The surface that the binder covered lay along two β-strands near the C-terminal end of a galectin from teleost fish, together with the loop joining them. It offered backbone groups for hydrogen bonding, several hydrophobic side chains, and some polar and charged neighbours.

Here is the target: MLITINGQVKPNAKMFTVDFLRGKDIAFHFNPRFNEGGKQAIVRNHKMGDRWGKEERGIQTQFPFVPNTPFEMKILCTFNEFKVAVNNTQVLEFKHRIRELSQINRLSIYNDINLASVRAETLP

And here is the starting design, a 68-residue minibinder: MSSRKKTIKIIEFEVPENSVTIDLDPEFLEGLLEEIRKSGSKDYDGFRYEIKKETENSVTLVPTKLPN

Every structure and binding effect I describe was computed, and none was measured.

At the start, the binder's first strand and its flanking loops, K9 to E17, made backbone hydrogen bonds along the target from T122 to L115. The next stretch, V20 to L24, included the second strand and followed the target from I109 to N105. A script then chose substitutions, and each variant was built on the running best and compared with it.

## Variant 1: N18S and V20I

With N18S and V20I together, the design ranked far better than the start. In the loop between the binder's strands, asparagine had brushed target K10, I109, I113 and N114, and the smaller serine added light contact with Y110 and N111. On the second strand, isoleucine kept valine's backbone hydrogen bond to target I109 but lost its packing against I109 and L115. Serine may have fitted the target's loop more comfortably, though we cannot divide the credit. Both substitutions were carried forward.

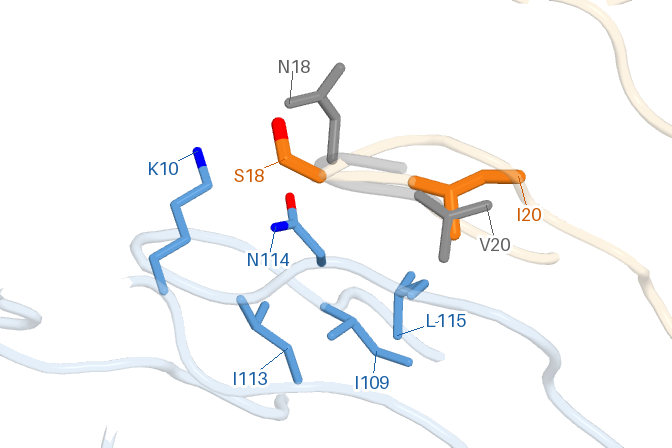
N18S and V20I are shown near target K10, I109, I113, N114 and L115, with old side chains in gray, new ones in orange and target residues in blue. These views use one predicted model apiece and draw its polar contacts as dashes; the description keeps to bonds found in a majority of the models.

## Variant 2: S19D

One residue along the binder's loop, S19D left the ranking about the same. Serine had rested against target Y110, and so did aspartate. The added negative charge apparently brought little benefit or cost, and the running best kept its serine.

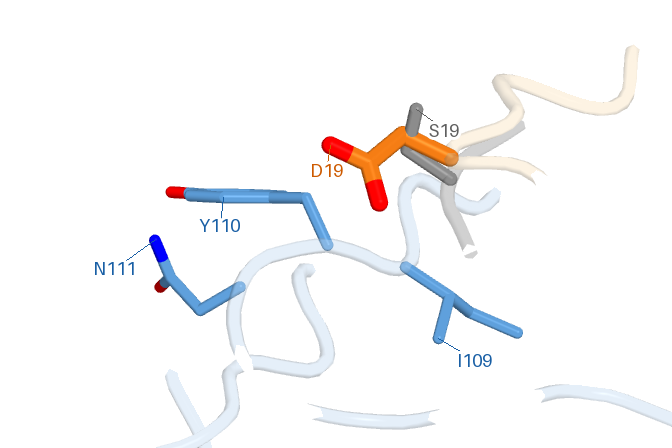
S19D is shown beside target I109, Y110 and N111.

## Variant 3: D23N

D23N, on the second strand, gave a better predicted binder. You might have expected an acid to suit target R106, but neutral asparagine lay against that arginine just as aspartate had. The difference appeared nearby, where binder D25 gained both backbone and side-chain hydrogen bonding with target N105. Perhaps removing one of two closely spaced negative charges helped this stretch settle. The variant became the running best.

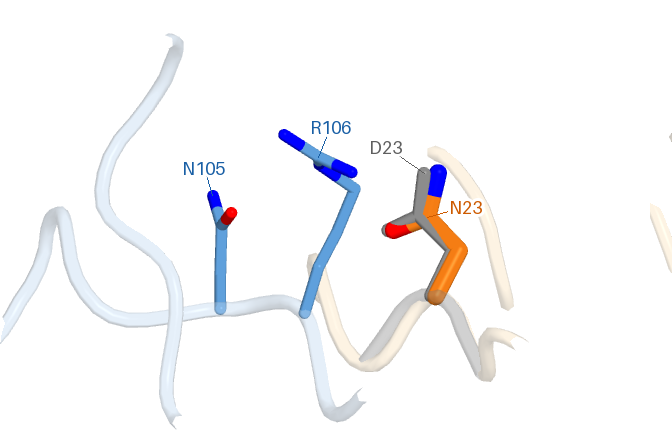
D23N is shown with target N105 and R106.

## Variant 4: K9R

Just ahead of the first strand, K9R made no real difference to the ranking. Both residues were positively charged, and both met target T122 through a backbone hydrogen bond, which probably asked little of the side chain. Lysine stayed.

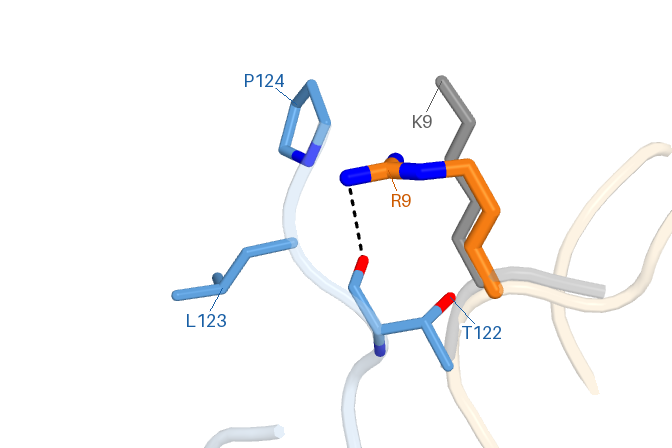
K9R appears near target T122, L123 and P124.

## Variant 5: I11L and S19T

The pair I11L and S19T ranked far worse and was dropped. On the first strand, leucine preserved the backbone bond to target A120 but lost isoleucine's packing there, while binder E12 came away from target S117. In the loop, threonine lay against target Y110 as serine had. Leucine favors strands less than isoleucine does, and threonine adds a branch near the backbone, so either might have disturbed the fit. The modest contact changes did not settle which.

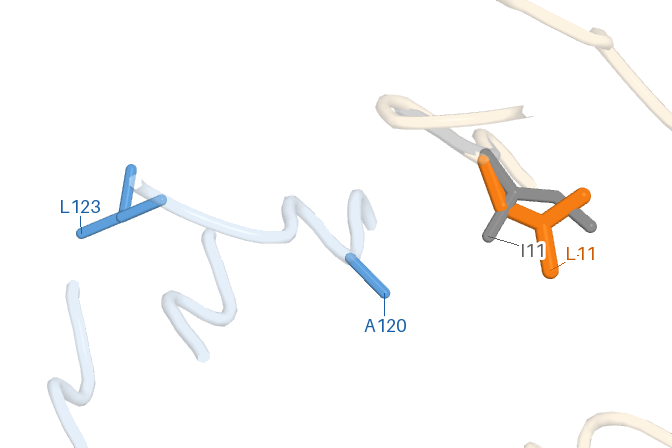
I11L is shown with target A120 and L123.

## Variant 6: T7A and I11V

Combining T7A with I11V produced a comparable predicted binder. Loop position 7 had no lasting contact with the target before or after. Valine at 11 kept the backbone bond to target A120 and lost the packing, and binder E12 lost its salt bridge to target R119. Notice that the A120 packing had also vanished in the previous variant, so its loss alone seemed a poor explanation for that fall. Neither substitution was kept.

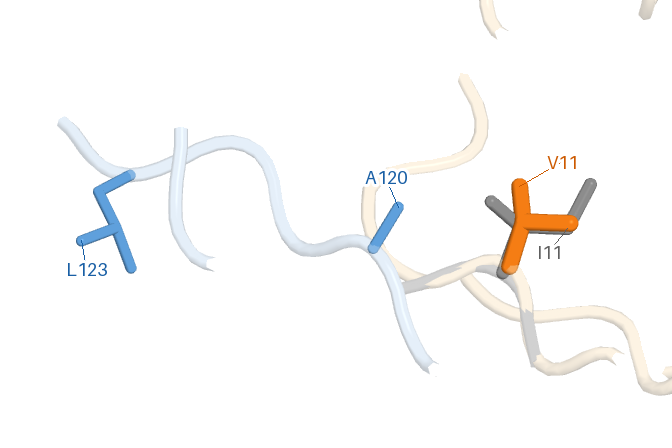
I11V appears beside target A120 and L123.

## Variant 7: S18Y

S18Y, on its own, made a far poorer predicted binder. Serine had sat lightly among target K10, I109, Y110, N111, I113 and N114, whereas tyrosine merely grazed L115. Binder E17 picked up packing against target N114, evidently without making up the difference. My reading is that the ring was too bulky for the space beside the target's loop. The running best retained serine.

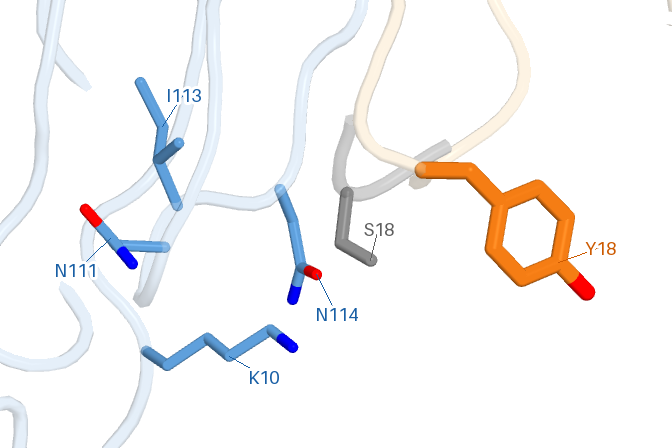
S18Y is shown with target K10, N111, I113 and N114.

## Variant 8: P16N

With P16N in the binder's loop, the design ranked better. Proline had made glancing contact with target L115 and A116, and asparagine brushed only L115, so the contacts did not explain the gain. Proline restricts the backbone, and replacing it may have let the loop adopt a more suitable shape. P16N joined N18S, V20I and D23N in the running best.

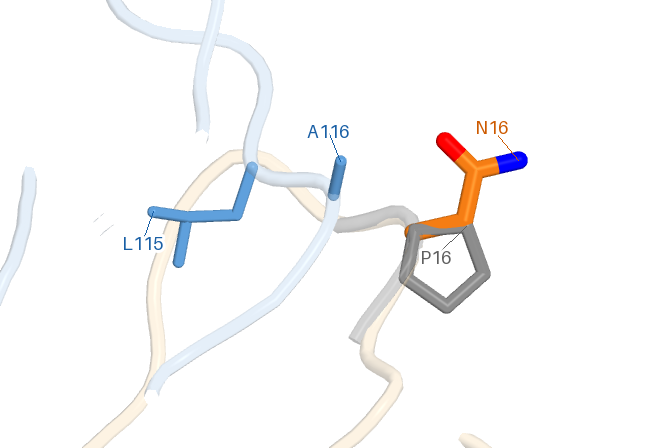
P16N is shown near target L115 and A116.

## Variant 9: E17V

Next door, E17V ranked about level with the running best. Valine preserved glutamate's backbone hydrogen bond to target L115, and binder V15 gained packing against target A116. That suggested the charge at this loop position was dispensable, but with no clear gain, glutamate remained.

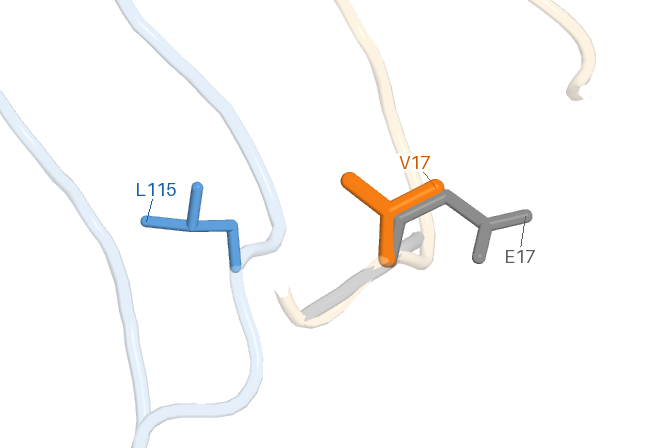
E17V appears alongside target L115.

## Variant 10: I10L and E17F

When I10L came with E17F, the result ranked far worse. Yet leucine on the first strand still lay against target R119 and E121, and phenylalanine in the loop still made the backbone bond to target L115. These contacts left the drop unexplained. A weaker strand preference at 10 or an awkward ring at 17 could have contributed, and both substitutions were discarded.

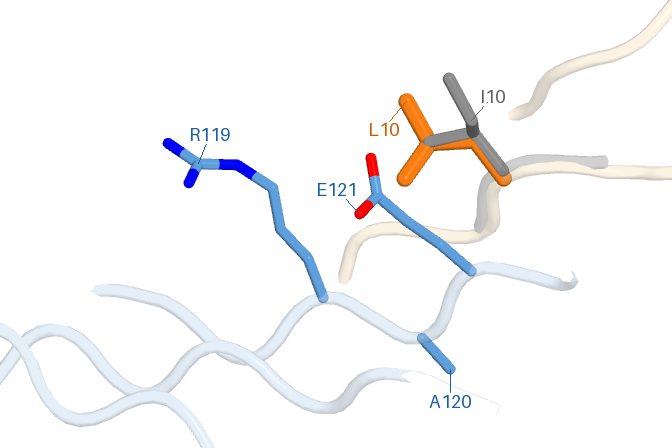
I10L is shown with target R119, A120 and E121.

## Variant 11: F13R and N16L

F13R with N16L yielded a much poorer predicted binder. On the first strand, phenylalanine had both packed against target V118 and bonded to its backbone. Arginine did neither, and only skimmed A116. At loop position 16, a faint contact shifted from target L115 to N114.

Farther along, binder S18 lost the hydrogen bonds to target K10 and N114 that it made in the running best, and binder N23 left target R106, although binder L24 gained contact with target N105. A charge in a hydrophobic spot plausibly unsettled the interface, but N16L could have shared the blame. Neither went forward.

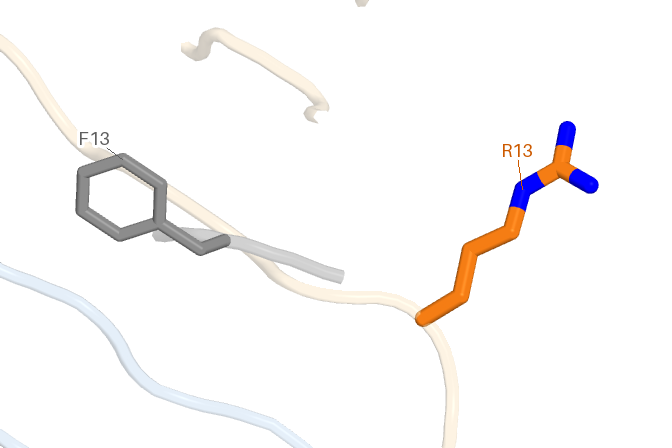
F13R is shown with the old binder laid onto the new pose, and no target residue is near enough to be drawn.

## Variant 12: F13Y

F13Y alone ranked about the same as the running best. Tyrosine kept both the backbone bond and the packing at target V118, suggesting room for a hydroxyl on the ring. Elsewhere, binder L24 traded target A120 for N105, binder E12 lost its packing against target R119, and binder D25 lost a hydrogen bond to N105. Phenylalanine stayed in place.

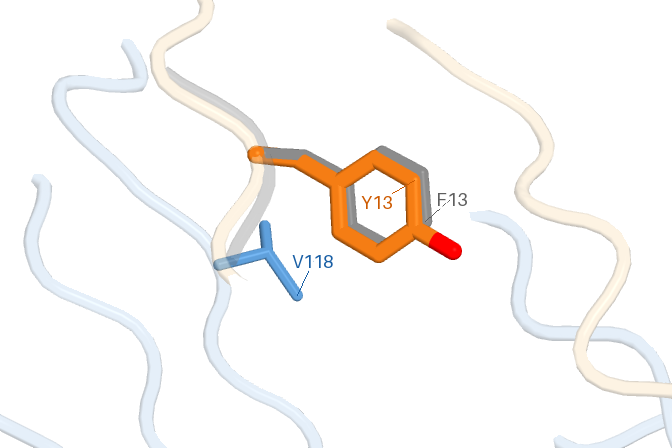
F13Y is shown beside target V118.

## Variant 13: I11F

The ranking was essentially unchanged by I11F. In this running best, isoleucine's only steady contact was its backbone bond to target A120, and phenylalanine maintained it, while binder E12 lost its packing against target R119. Position 11 thus seemed to accept quite different hydrophobic shapes, even without isoleucine's branch near the backbone. The substitution was not adopted.

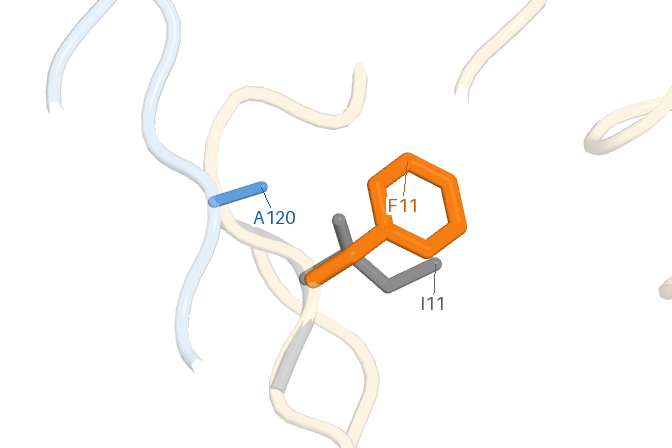
I11F appears next to target A120.

## Variant 14: E12R

Reversing a charge on the first strand with E12R gave a similar predicted binder. Glutamate had rested against target R119, whereas arginine made only slight contact with S117, V118 and R119. Two nearby arginines could repel, but a flexible side chain may simply have turned aside. The glutamate contact appeared to matter little, and the running best was left as it was.

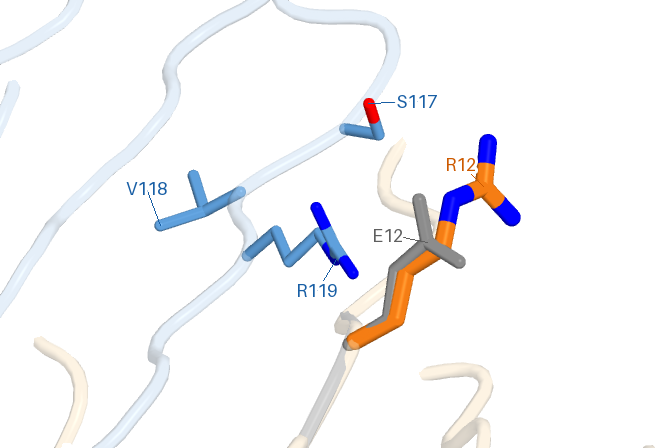
E12R is shown with target S117, V118 and R119.

## Variant 15: F13Y and V15Y

Together, F13Y and V15Y ranked far worse and were set aside. Position 13 kept its contacts with target V118, and the new tyrosine at loop position 15 still packed against target L115 and bonded to the backbone of A116. However, binder S18 lost its hydrogen bonds to target K10 and N114, and binder L24 moved from target A120 to target M1 and N105. Because F13Y alone had been neutral, suspicion fell on V15Y, by itself or in combination. Its bulk may have displaced the loop.

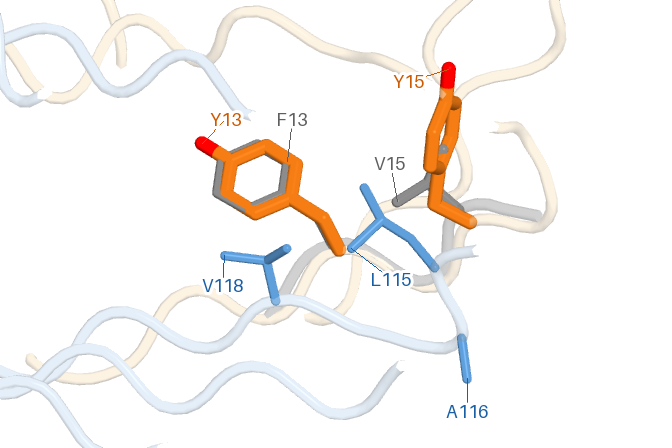
F13Y and V15Y are shown near target L115, A116 and V118.

## Variant 16: F13H and E17Y

Pairing F13H with E17Y led to a far poorer predicted binder. Histidine kept the backbone bond to target V118 but lost the packing, while tyrosine kept the backbone bond to target L115. Binder L24 gained contact with target N105, and binder S18 again lost its bonds to target K10 and N114. The smaller, more polar ring at 13 may have suited valine poorly, or the large ring at 17 may have strained the loop. Neither was tested alone, and neither was kept.

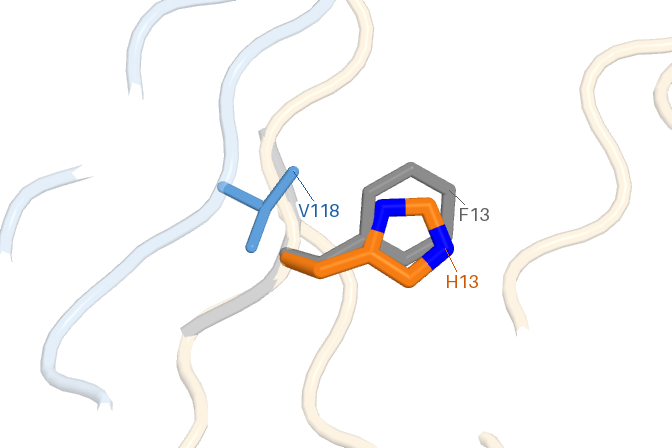
F13H appears beside target V118.

## Variant 17: F13Y and D25L

F13Y with D25L ranked roughly even with the running best. Tyrosine again preserved the contacts with target V118. Beyond the second strand, leucine still lay against target N105 but gave up aspartate's hydrogen bonds. Binder L24 exchanged target A120 for target M1 and N105, and binder E12 and N23 lost their packing against target R119 and R106, respectively. This end of the interface seemed able to rearrange at little cost, and the running best stood.

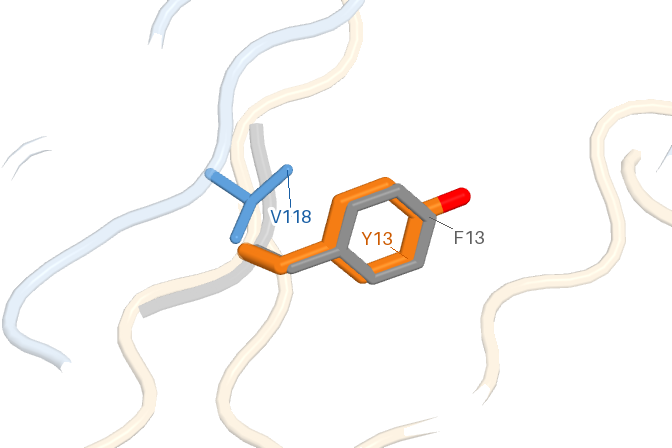
F13Y is shown with target V118.

## The overall best

The best design was variant 8, which carried P16N, N18S, V20I and D23N. It ranked far better than the start, and its interface was predicted with confidence.

Its sequence was: MSSRKKTIKIIEFEVNESSITINLDPEFLEGLLEEIRKSGSKDYDGFRYEIKKETENSVTLVPTKLPN

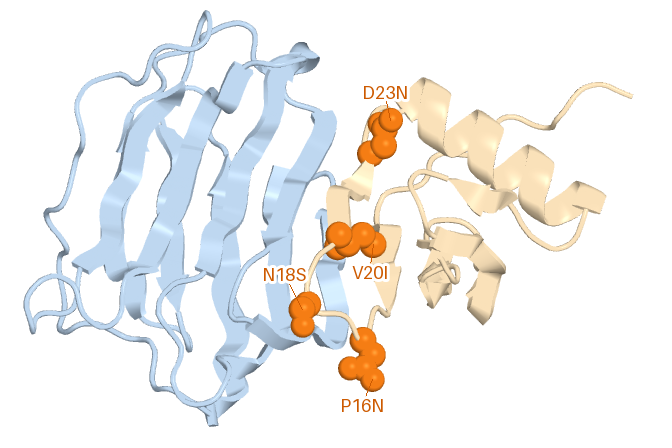
The whole final complex is shown with the target in pale blue, the binder in pale orange and side chains that differ from the start as orange spheres.

So what did this target want? The predictions favored backbone pairing along both of its strands: binder positions 9, 11, 13, 15 and 17 with target T122, A120, V118, A116 and L115, and binder positions 20, 22 and 24 with target I109, L107 and N105. Hydrophobic side chains completed that framework, with binder F13 and I22 against target V118, binder V15 against target L115, and binder L24 against target A120. Phenylalanine or tyrosine served at 13, and isoleucine, valine or phenylalanine at 11.

In the binder's loop, the predictions favored asparagine over proline at 16, and a small polar serine at 18, which arrived together with isoleucine at 20. In the final model, that serine hydrogen-bonded to target K10, N114 and the backbone of I113. Neutral asparagine was preferred to aspartate at 23, while positions 9, 12, 19 and 25 each tolerated a replacement.

The clearest things to avoid were bulky rings at 18 and probably at 15. Arginine or histidine at 13, aromatics at 17, leucine at 10, 11 or 16, and threonine at 19 also deserved caution, though each was seen only as half of a pair. Above all, the predictions favored two well-paired strands joined by a loop compact enough to sit close to the target.